The target is 2,4-dihydroxyhept-2-ene-1,7-dioic acid aldolase from Rhodobacterales.

Target sequence: MTMTQTGTFRTPNASRYLQQLCKHFEHKIAVDYDDRKGKAALPSGEATLAASDEALTVTVSAEDDPGLERARFIVDDHLKRFAFREDCQGMDWRAD

Starting antibody Fv, numbered sequentially along each chain: VH: QVQLQESGPGLVKPSETLSLTCTVSGGSISGYSWSWIRQPPGKGLEWIGYIYSNGYTNYNPSLKSRVTISVDTSKKQFSLKLSSVTAADTAVYYCARGEDLFDYPGFDIWGQGTMVTVSS VL: QSALTQPASVSGSPGQSITISCTGTSSDGVSLNLVSWYQQHPGKAPKFMIYDVSKRPSGVSNRFSGSKSGNTASLTISGLQAEDEADYYCSSITRNGQYAFGGGTKLTVL

Predicted structure:
Amino acid sequence: MTMTQTGTFRTPNASRYLQQLCKHFEHKIAVDYDDRKGKAALPSGEATLAASDEALTVTVSAEDDPGLERARFIVDDHLKRFAFREDCQGMDWRAD
Amino acid sequence: QVQLQESGPGLVKPSETLSLTCTVSGGSISGYSWSWIRQPPGKGLEWIGYIYSNGYTNYNPSLKSRVTISVDTSKKQFSLKLSSVTAADTAVYYCARGEDLFDYPGFDIWGQGTMVTVSS
Amino acid sequence: QSALTQPASVSGSPGQSITISCTGTSSDGVSLNLVSWYQQHPGKAPKFMIYDVSKRPSGVSNRFSGSKSGNTASLTISGLQAEDEADYYCSSITRNGQYAFGGGTKLTVL
């Protein structure tokens, strides 16, 4: 059973972060992206990314809770690294 | 084979700054987190902090006010400065790499450790 | 004071199995789904033994296994051998990306 969870980070720089995340991920996994949308084959399952003028949105997927937590960790850790000048503390993850 | 080696003074006076360097050989520094971890004699492991190659740092909250970790990617080195040391900072200091499984949290490669004594 | 609690010591006889527990507290936000385990012999650096709760790095004996139930992760060593006598640490990460180690467990092989 595939589980998903969606996180949001409000920023005027969402497209830059989407591209930075996807560019970094493509060294390790299959990724397909442009300046507004992305897909990345994380170890736990596919993640999708979307950038608007106001926010970065990421949906992660996994087959179980441990996988979903790992997916959130991967995204949050990398986003905090790329967006540290905005004091990013990770995404705001919704319960799904 | 990736190897890590700590270097720096083994004796530091109270109130001074402890300064250590970790040299990475046999691999890439980018794409990993690089940690400092310490162990007082006869006691457990304490994570100090890490640095990523772009300069992002994350520190143990209990030490954050005294810790600076930096990286020199051209020399494949990262460093620790711990200010205002006391006898409580006497420990073996390790450098360590985060696991190469897409920034998996954990420490897959460790240096040998270097003993630092804080004493008058 | 550690966000991960381990027993101070455990003991077992050669050939038997022992289990070392690592219990988290929800107040510190430490994830038990991302637990790793380390073995440390006296005077040596820790050795990476288990990650992601139950996965073994290449070169680690299958006598070492990890599991999780509720708020407790466990390291099990089967077929206990004299060289397993060491200190064992669990570790995991908070939501803020900050690592924590358990206090360590001394394993004595009798």
């Amino acid at each position: 059973m595939t589980m998903t969870q969606t996180g949001t980070f409000r920023t005027p720089n969402a497209s830059r972060y989407l591209q930075q995340l996807c560019k970094h991920f493509e060294h390790k996994i299959a990724v397909d992206y442009d300046d507004r949308k992305g897909k990345a084959a994380l170890p736990s399952g596919e993640a999708t990314l979307a950038a608007s003028d106001e926010a970065l949105t990421v949906t992660v997927s996994a087959e179980d809770d441990p996988g979903l937590e790992r997916a959130r960790f991967i995204v949050d850790d990398h986003l905090k690294r790329f967006a540290f000048r905005e004091d990013c503390q990770g995404m705001d993850w919704r319960a799904d | 084979q990736v190897q890590l080696q700590e270097s720096g003074p083994g004796l530091v006076k109270p109130s001074e700054t402890l300064s250590l360097t970790c040299t990475v050989s046999g691999g890439s520094i980018s794409g990993y987190s690089w940690s400092w971890i310490r162990q007082p004699p006869g006691k457990g492991l304490e994570w100090i902090g890490y640095i990523y190659s772009n300069g992002y740092t994350n520190y143990n909250p209990s030490l954050k006010s005294r810790v600076t970790i930096s990286v020199d990617t051209s020399k494949k080195q990262f460093s620790l400065k711990l200010s205002s040391v006391t006898a409580a900072d006497t420990a073996v200091y390790y450098c360590a790499r985060g696991e190469d499984l897409f920034d998996y949290p954990g420490f897959d490669i460790w240096g040998q450790g270097t003993m630092v004594t804080v004493s008058s | 004071q550690s966000a991960l609690t381990q027993p101070a010591s455990v003991s077992g006889s050669p050939g038997q199995s022992i289990t070392i527990s690592c219990t988290g507290t929800s107040s510190d936000g430490v994830s038990l789904n991302l637990v790793s385990w380390y073995q440390q012999h006296p005077g040596k650096a820790p050795k990476f033994m288990i990650y992601d709760v139950s996965k073994r790095p290449s070169g680690v004996s299958n006598r070492f296994s990890g599991s999780k139930s509720g708020n407790t992760a466990s390291l099990t060593i089967s077929g206990l051998q004299a060289e397993d006598e060491a200190d064992y640490y669990c570790s995991s990460i908070t939501r803020n990306g900050q690592y924590a180690f358990g206090g360590g467990t001394k394993l004595t092989v009798l």

Nothing here is measured in a laboratory: every structure and every outcome is a computed prediction.

The first mutant carries VL G97F, in CDR-L3, where the glycine only grazes target K80. The result is a large predicted gain, and this mutant becomes the reference. The phenyl ring lies against target F73, D76, D77 and K80, probably covering helical surface that glycine leaves bare. Elsewhere, VH D100 gains hydrogen bonds to target H24 and H78 and a salt bridge to R81, which may contribute.

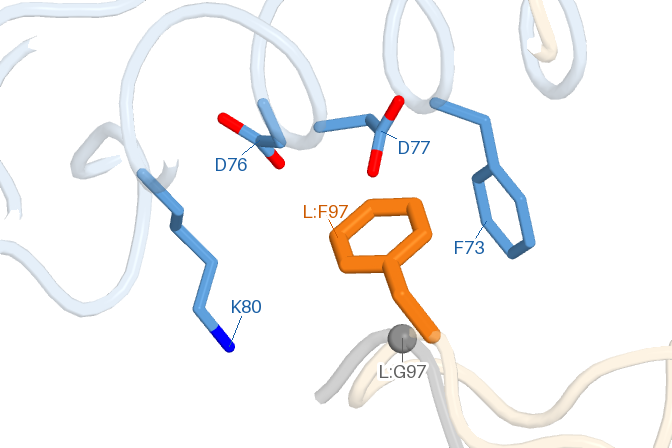
VL G97F beside target F73, D76, D77 and K80, with the old side chain in gray, the new one in orange and target residues in blue. In every panel, a dashed line is a polar contact in that particular model; only those that persist from model to model count as bonds in the text.

VL F97Y adds a hydroxyl to the ring that rests on target F73, D76, D77 and K80. Predicted affinity decreases sharply, so phenylalanine stays. The tyrosine donates a hydrogen bond to target D76 but no longer lies against D77, suggesting that a snug fit matters more here than an added polar bond.

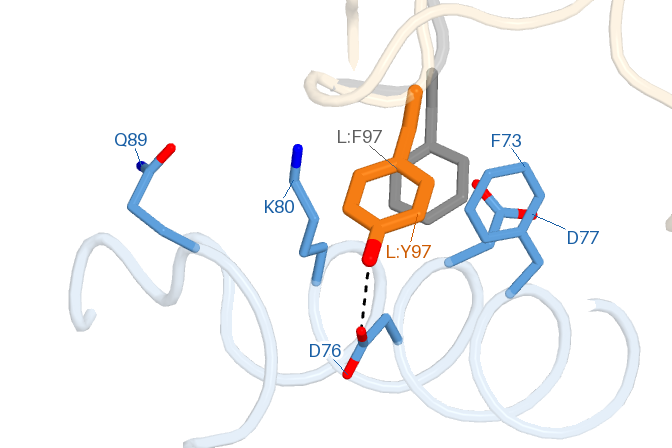
VL F97Y with target F73, D76, D77 and K80.

VH F102Y makes the same substitution in CDR-H3, where phenylalanine occupies a largely hydrophobic pocket of target F25, K28, I29, L42, P43 and I74. The mutant underperforms badly in silico. Tyrosine leaves the pocket and merely brushes target R70, while VH D103 loses its salt bridge to K28. The pocket probably cannot accommodate the hydroxyl.

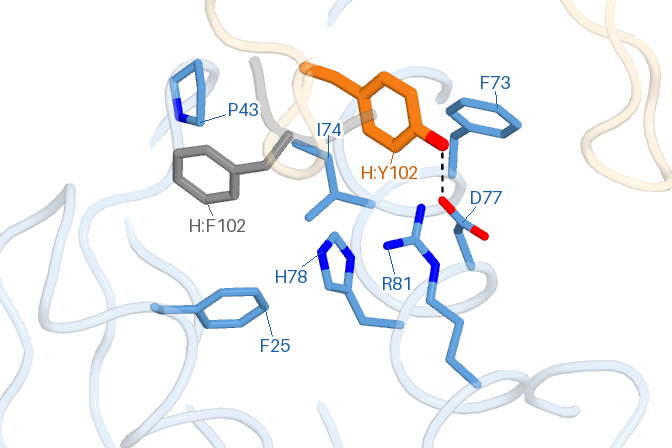
VH F102Y with target F25, P43, I74 and H78.

In CDR-H2, VH Y52G removes a side chain that both lies against target R81 and hydrogen-bonds to it. A large predicted loss follows, and the complex cannot be modelled reliably. Glycine offers neither ring nor hydroxyl, so the hold on the arginine is presumably lost.

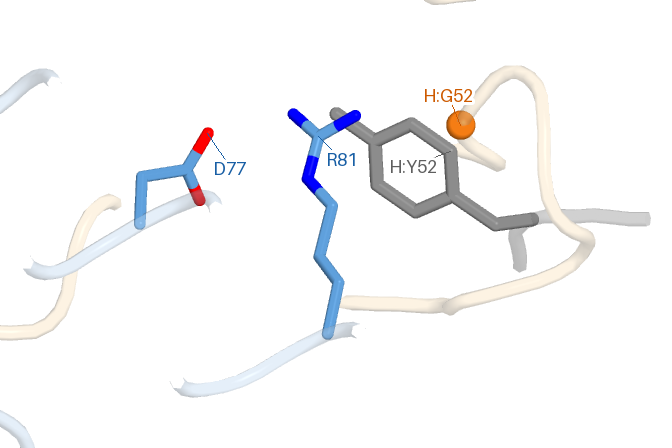
VH Y52G near target D77 and R81.

VH N54R replaces a nearby asparagine that hydrogen-bonds to the backbone of target R81. This is a much poorer predicted binder. The new arginine only skims target F82 and F84, and the backbone bond is gone. A long, positive side chain seems ill suited to a short-range bond beside another arginine.

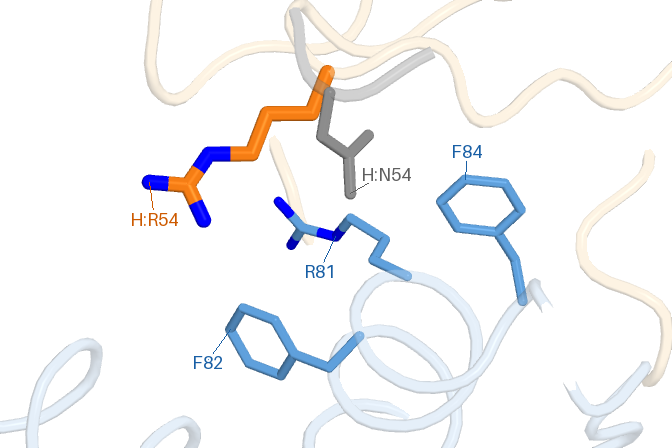
VH N54R with target R81, F82 and F84.

The next mutant combines VH Y52P + VH F102Y + VL S31R. The original residues engage target R81, the hydrophobic pocket and, through a hydrogen bond from CDR-L1, target E69, respectively. Predicted affinity falls steeply, and no trustworthy pose emerges. VH F102Y is damaging alone and may suffice to explain this; the other swaps cannot be judged separately.

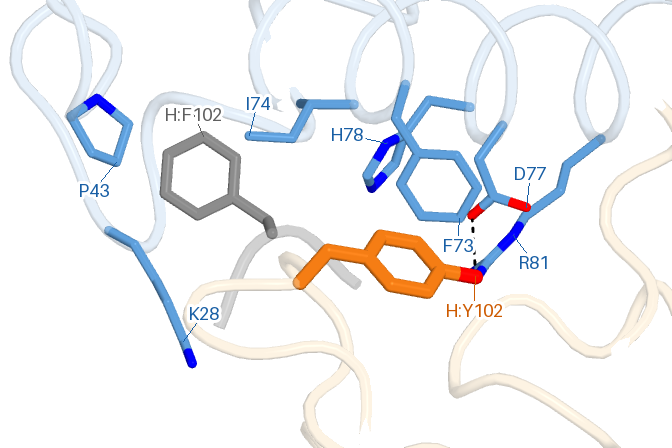
VH F102Y, from the combined mutant, with target K28, P43 and I74.

VH D100Q neutralizes a CDR-H3 aspartate that hydrogen-bonds to target H24 and H78 and pairs with R81, although it also sits near the like-charged D77. The mutant underperforms the reference by a wide margin in silico. Glutamine finds no stable partner, and although VH E99 takes up a salt bridge to target R81, VH L101 loses contact with R70 and D77. The short carboxylate probably helps seat the loop.

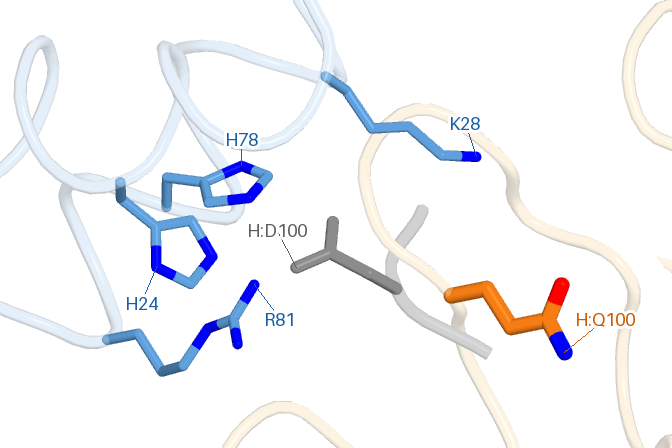
VH D100Q with target H24, K28, H78 and R81.

VH Y56H alters the CDR-H2 ring that lies across target K80, R81 and F84. The predicted loss is large, and the binding mode becomes uncertain. Histidine is smaller and more polar, and may cover the phenyl ring and long basic side chains less well.

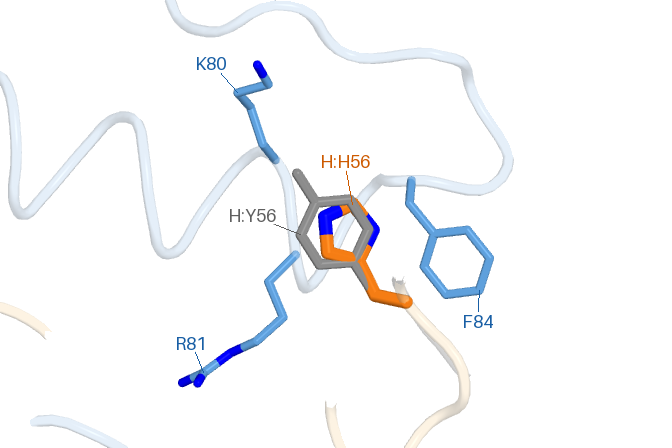
VH Y56H, laid onto the reference pose, with target K80, R81 and F84.

VH D100G deletes the side chain that links target H24, H78 and R81. Predicted affinity decreases greatly. Glycine makes no lasting contact, VH L101 shifts toward target H24 and K28, and VH D103 loses its salt bridge. Since neither glutamine nor glycine substitutes, the negative charge is likely what this site needs.

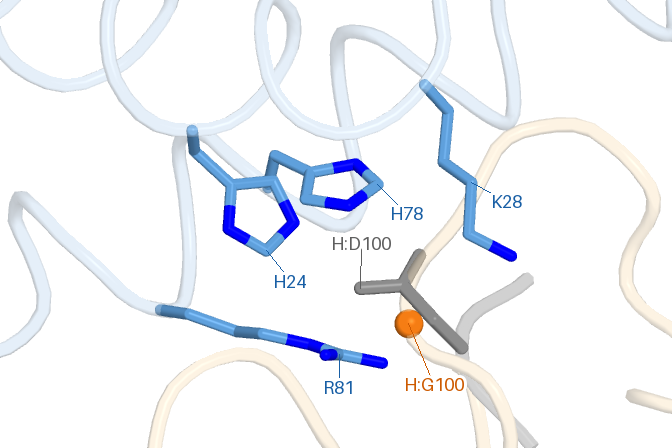
VH D100G with target H24, K28, H78 and R81.

VH Y56W + VH D100A + VL F97P changes the ring on target K80, R81 and F84, the aspartate at H24, H78 and R81, and the ring beside F73. The combination is a far poorer predicted binder, with no dependable pose. Losing the carboxylate is a plausible cause, but the tryptophan and proline may also contribute.

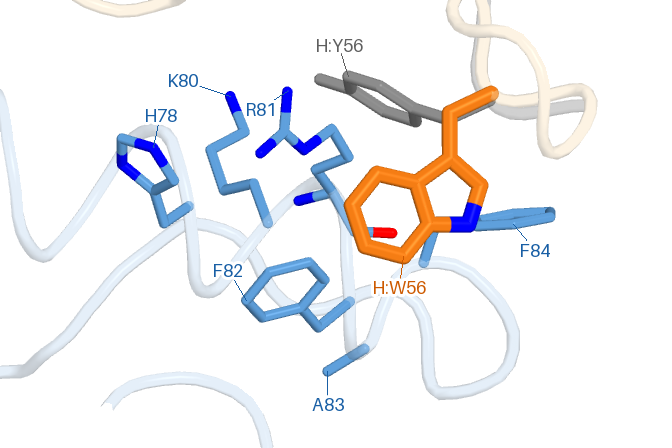
VH Y56W, from the combined mutant laid onto the reference pose, with target K80, R81 and F84.

In VH D103L + VL L34F + VL R95S, the aspartate being replaced pairs with target K28, the leucine touches R70 and F73, and the arginine just reaches F73. The mutant underperforms in silico. VH L103 meets target P43 and bonds to R70 through its backbone, while the VL positions keep much the same contacts. The missing salt bridge may be responsible, though no swap is isolated.

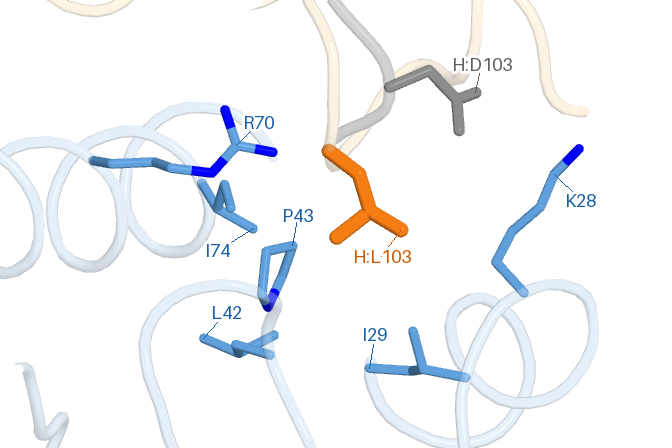
VH D103L with target K28, P43 and R70.

VH F102T puts a small polar residue in place of the ring that fills the pocket around target F25, I29 and I74. A clear predicted loss results. Threonine retains only target F25, probably leaving much of the hydrophobic surface uncovered.

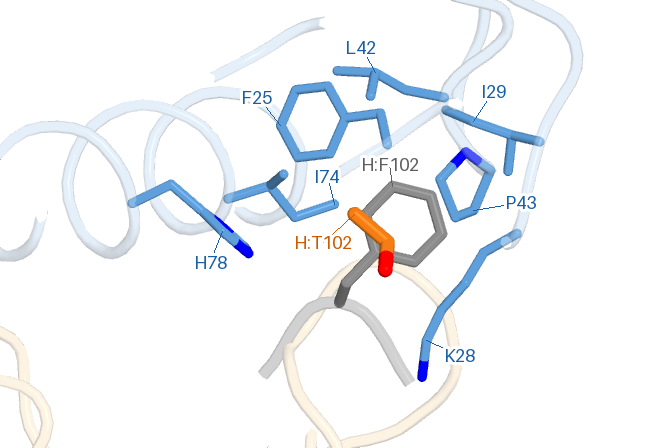
VH F102T with target F25, K28, I29, L42, P43 and I74.

VH G31D adds a side chain in CDR-H1, where glycine has no consistent contact with the target. Predicted affinity increases, and this mutant becomes the reference. The aspartate rests against target H24, and VH D100 gains a salt bridge to K28. An acid may suit this histidine- and lysine-bearing edge, but VL loses polar bonds to target E69 and R70, so the contacts explain the gain only partly.

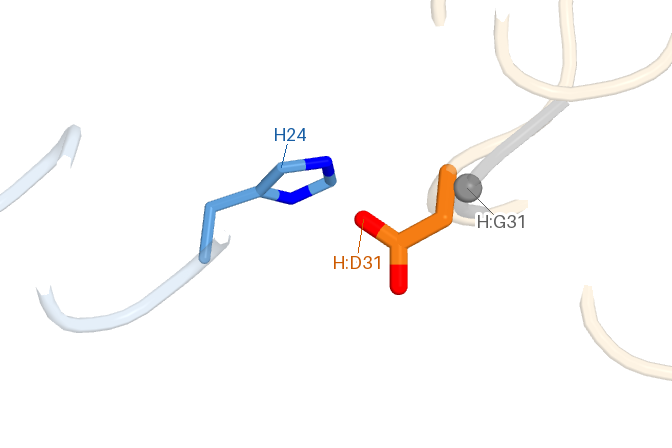
VH G31D beside target H24.

VH N54W replaces the asparagine that bonds to the backbone of target R81 and, in this reference, also touches F84. The predicted loss is large, and no reliable complex is obtained. Like arginine, tryptophan is probably too bulky to reproduce the close backbone bond.

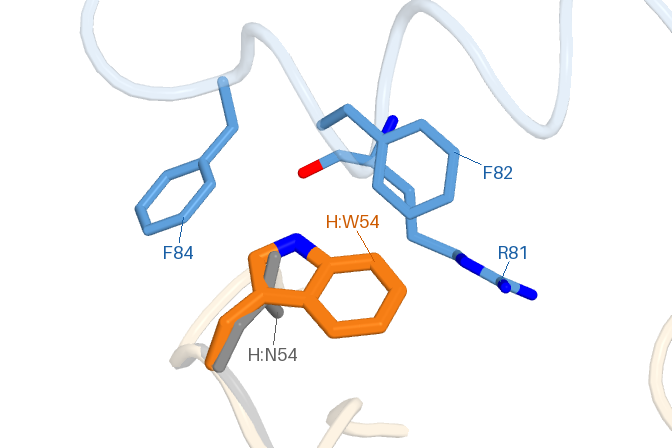
VH N54W, laid onto the reference pose, with target R81, F82 and F84.

VL L34F, now alone, enlarges the CDR-L1 leucine that touches target F73. Predicted affinity is essentially unchanged, and leucine is retained. The ring contacts target R70 and F73; VL regains its polar bonds to E69 and R70, while VH D100 loses its bridge to K28. These changes may offset each other, and the position appears to accept either hydrophobic residue.

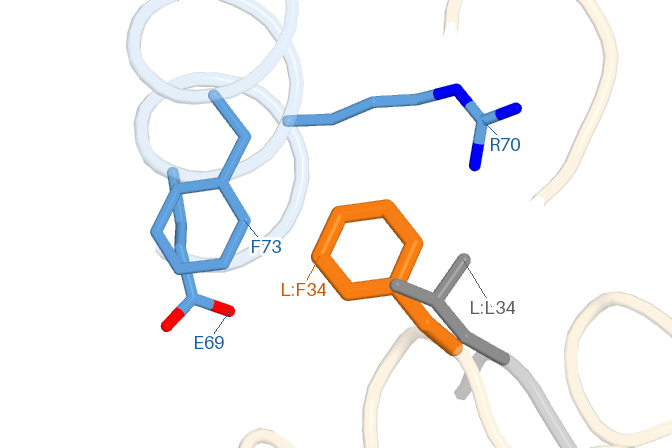
VL L34F with target E69, R70 and F73.

VH F102I + VL L32M + VL R95S changes the pocket-filling phenylalanine and two VL residues that have no steady hold on the target in this reference. The mutant outperforms the reference in silico and replaces it. Isoleucine keeps target F25, K28, I29 and I74 and the backbone bond to R70, but gives up L42 and P43. VL S95 meets target F73, while VL M32 makes no stable contact. The pocket evidently tolerates an aliphatic side chain, although no single swap can be credited with the gain.

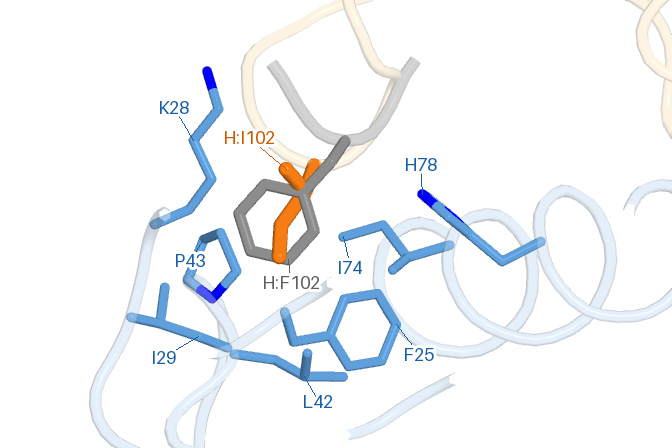
VH F102I with target F25, K28, I29, L42, P43 and I74.

VH Y52N + VH Y56H + VL S95A replaces both tyrosines around target R81 and the serine against F73. Predicted affinity drops steeply, and the pose is unresolved. VH Y56H alone gives a similar result on an earlier reference, so it may account for the loss without help from the others.

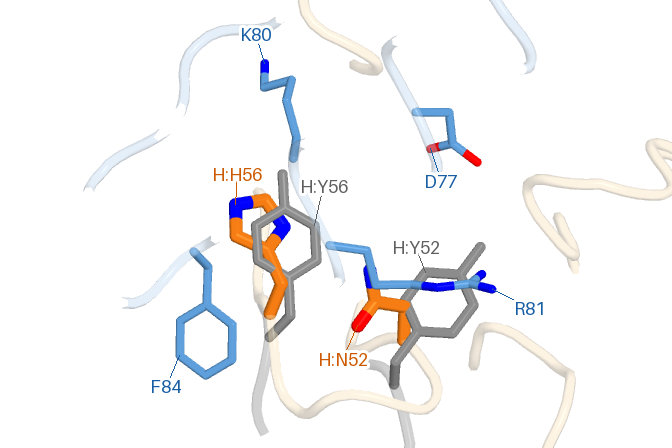
VH Y56H and VH Y52N, laid onto the reference pose, with target D77, K80, R81 and F84.

VH Y56L + VL L34V + VL F97Y alters residues that cover, in turn, target K80, R81 and F84; R70 and F73; and F73, D76, D77 and K80. It is a much poorer predicted binder. VH L56 keeps only target R81, VL V34 scarcely reaches R70, and VL Y97 retains just F73 and K80. Thinner packing is the likely cause, and VL F97Y is already unfavorable alone.

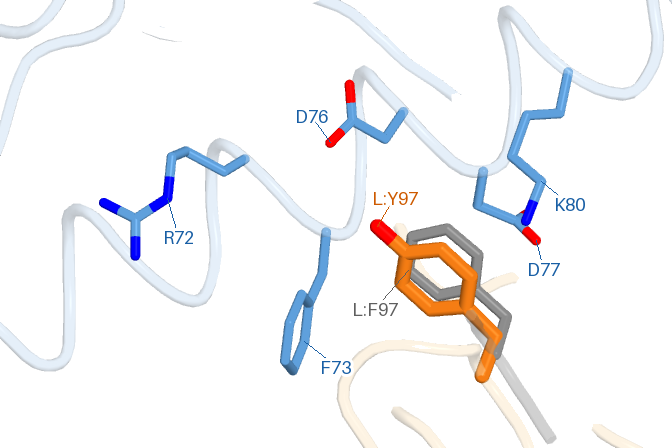
VL F97Y with target F73, D76, D77 and K80.

The best design overall carries VH G31D + VH F102I + VL L32M + VL R95S + VL G97F. It is a far better predicted binder than the starting Fv, and its interface is modelled with confidence.

Final sequence: VH: QVQLQESGPGLVKPSETLSLTCTVSGGSISDYSWSWIRQPPGKGLEWIGYIYSNGYTNYNPSLKSRVTISVDTSKKQFSLKLSSVTAADTAVYYCARGEDLIDYPGFDIWGQGTMVTVSS VL: QSALTQPASVSGSPGQSITISCTGTSSDGVSMNLVSWYQQHPGKAPKFMIYDVSKRPSGVSNRFSGSKSGNTASLTISGLQAEDEADYYCSSITSNFQYAFGGGTKLTVL

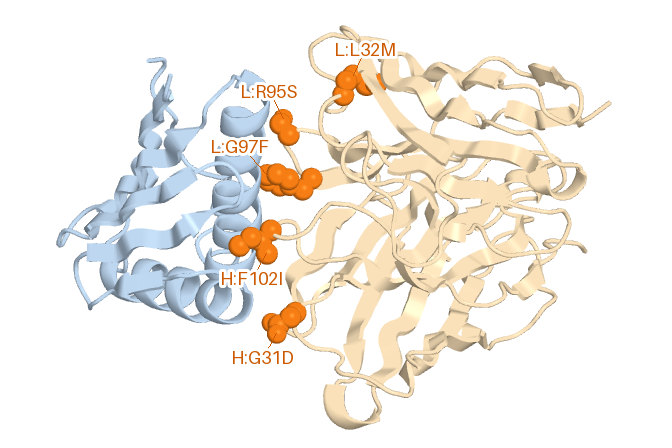
The final complex, with the target in pale blue, the binder in pale orange and side chains that differ from the start as orange spheres.

The predictions favor a binder that covers the target helix from E69 to R81 and fills the adjacent pocket at F25, I29 and I74. That pocket wants a sizeable nonpolar residue at VH 102, phenylalanine or isoleucine, while the surface beside target F73 prefers phenylalanine at VL 97 and accepts leucine or phenylalanine at VL 34. Around target R81, the models favor tyrosines at VH 52 and 56 and a compact asparagine at VH 54. Aspartate is favored at VH 100, facing target H24, H78 and R81, and at VH 31 beside H24; the case for VH D103 opposite target K28 is less certain. They disfavor hydroxyl-bearing replacements at VH 102 and VL 97, bulky residues at VH 54, shrinking either CDR-H2 tyrosine, and removing the charge at VH 100.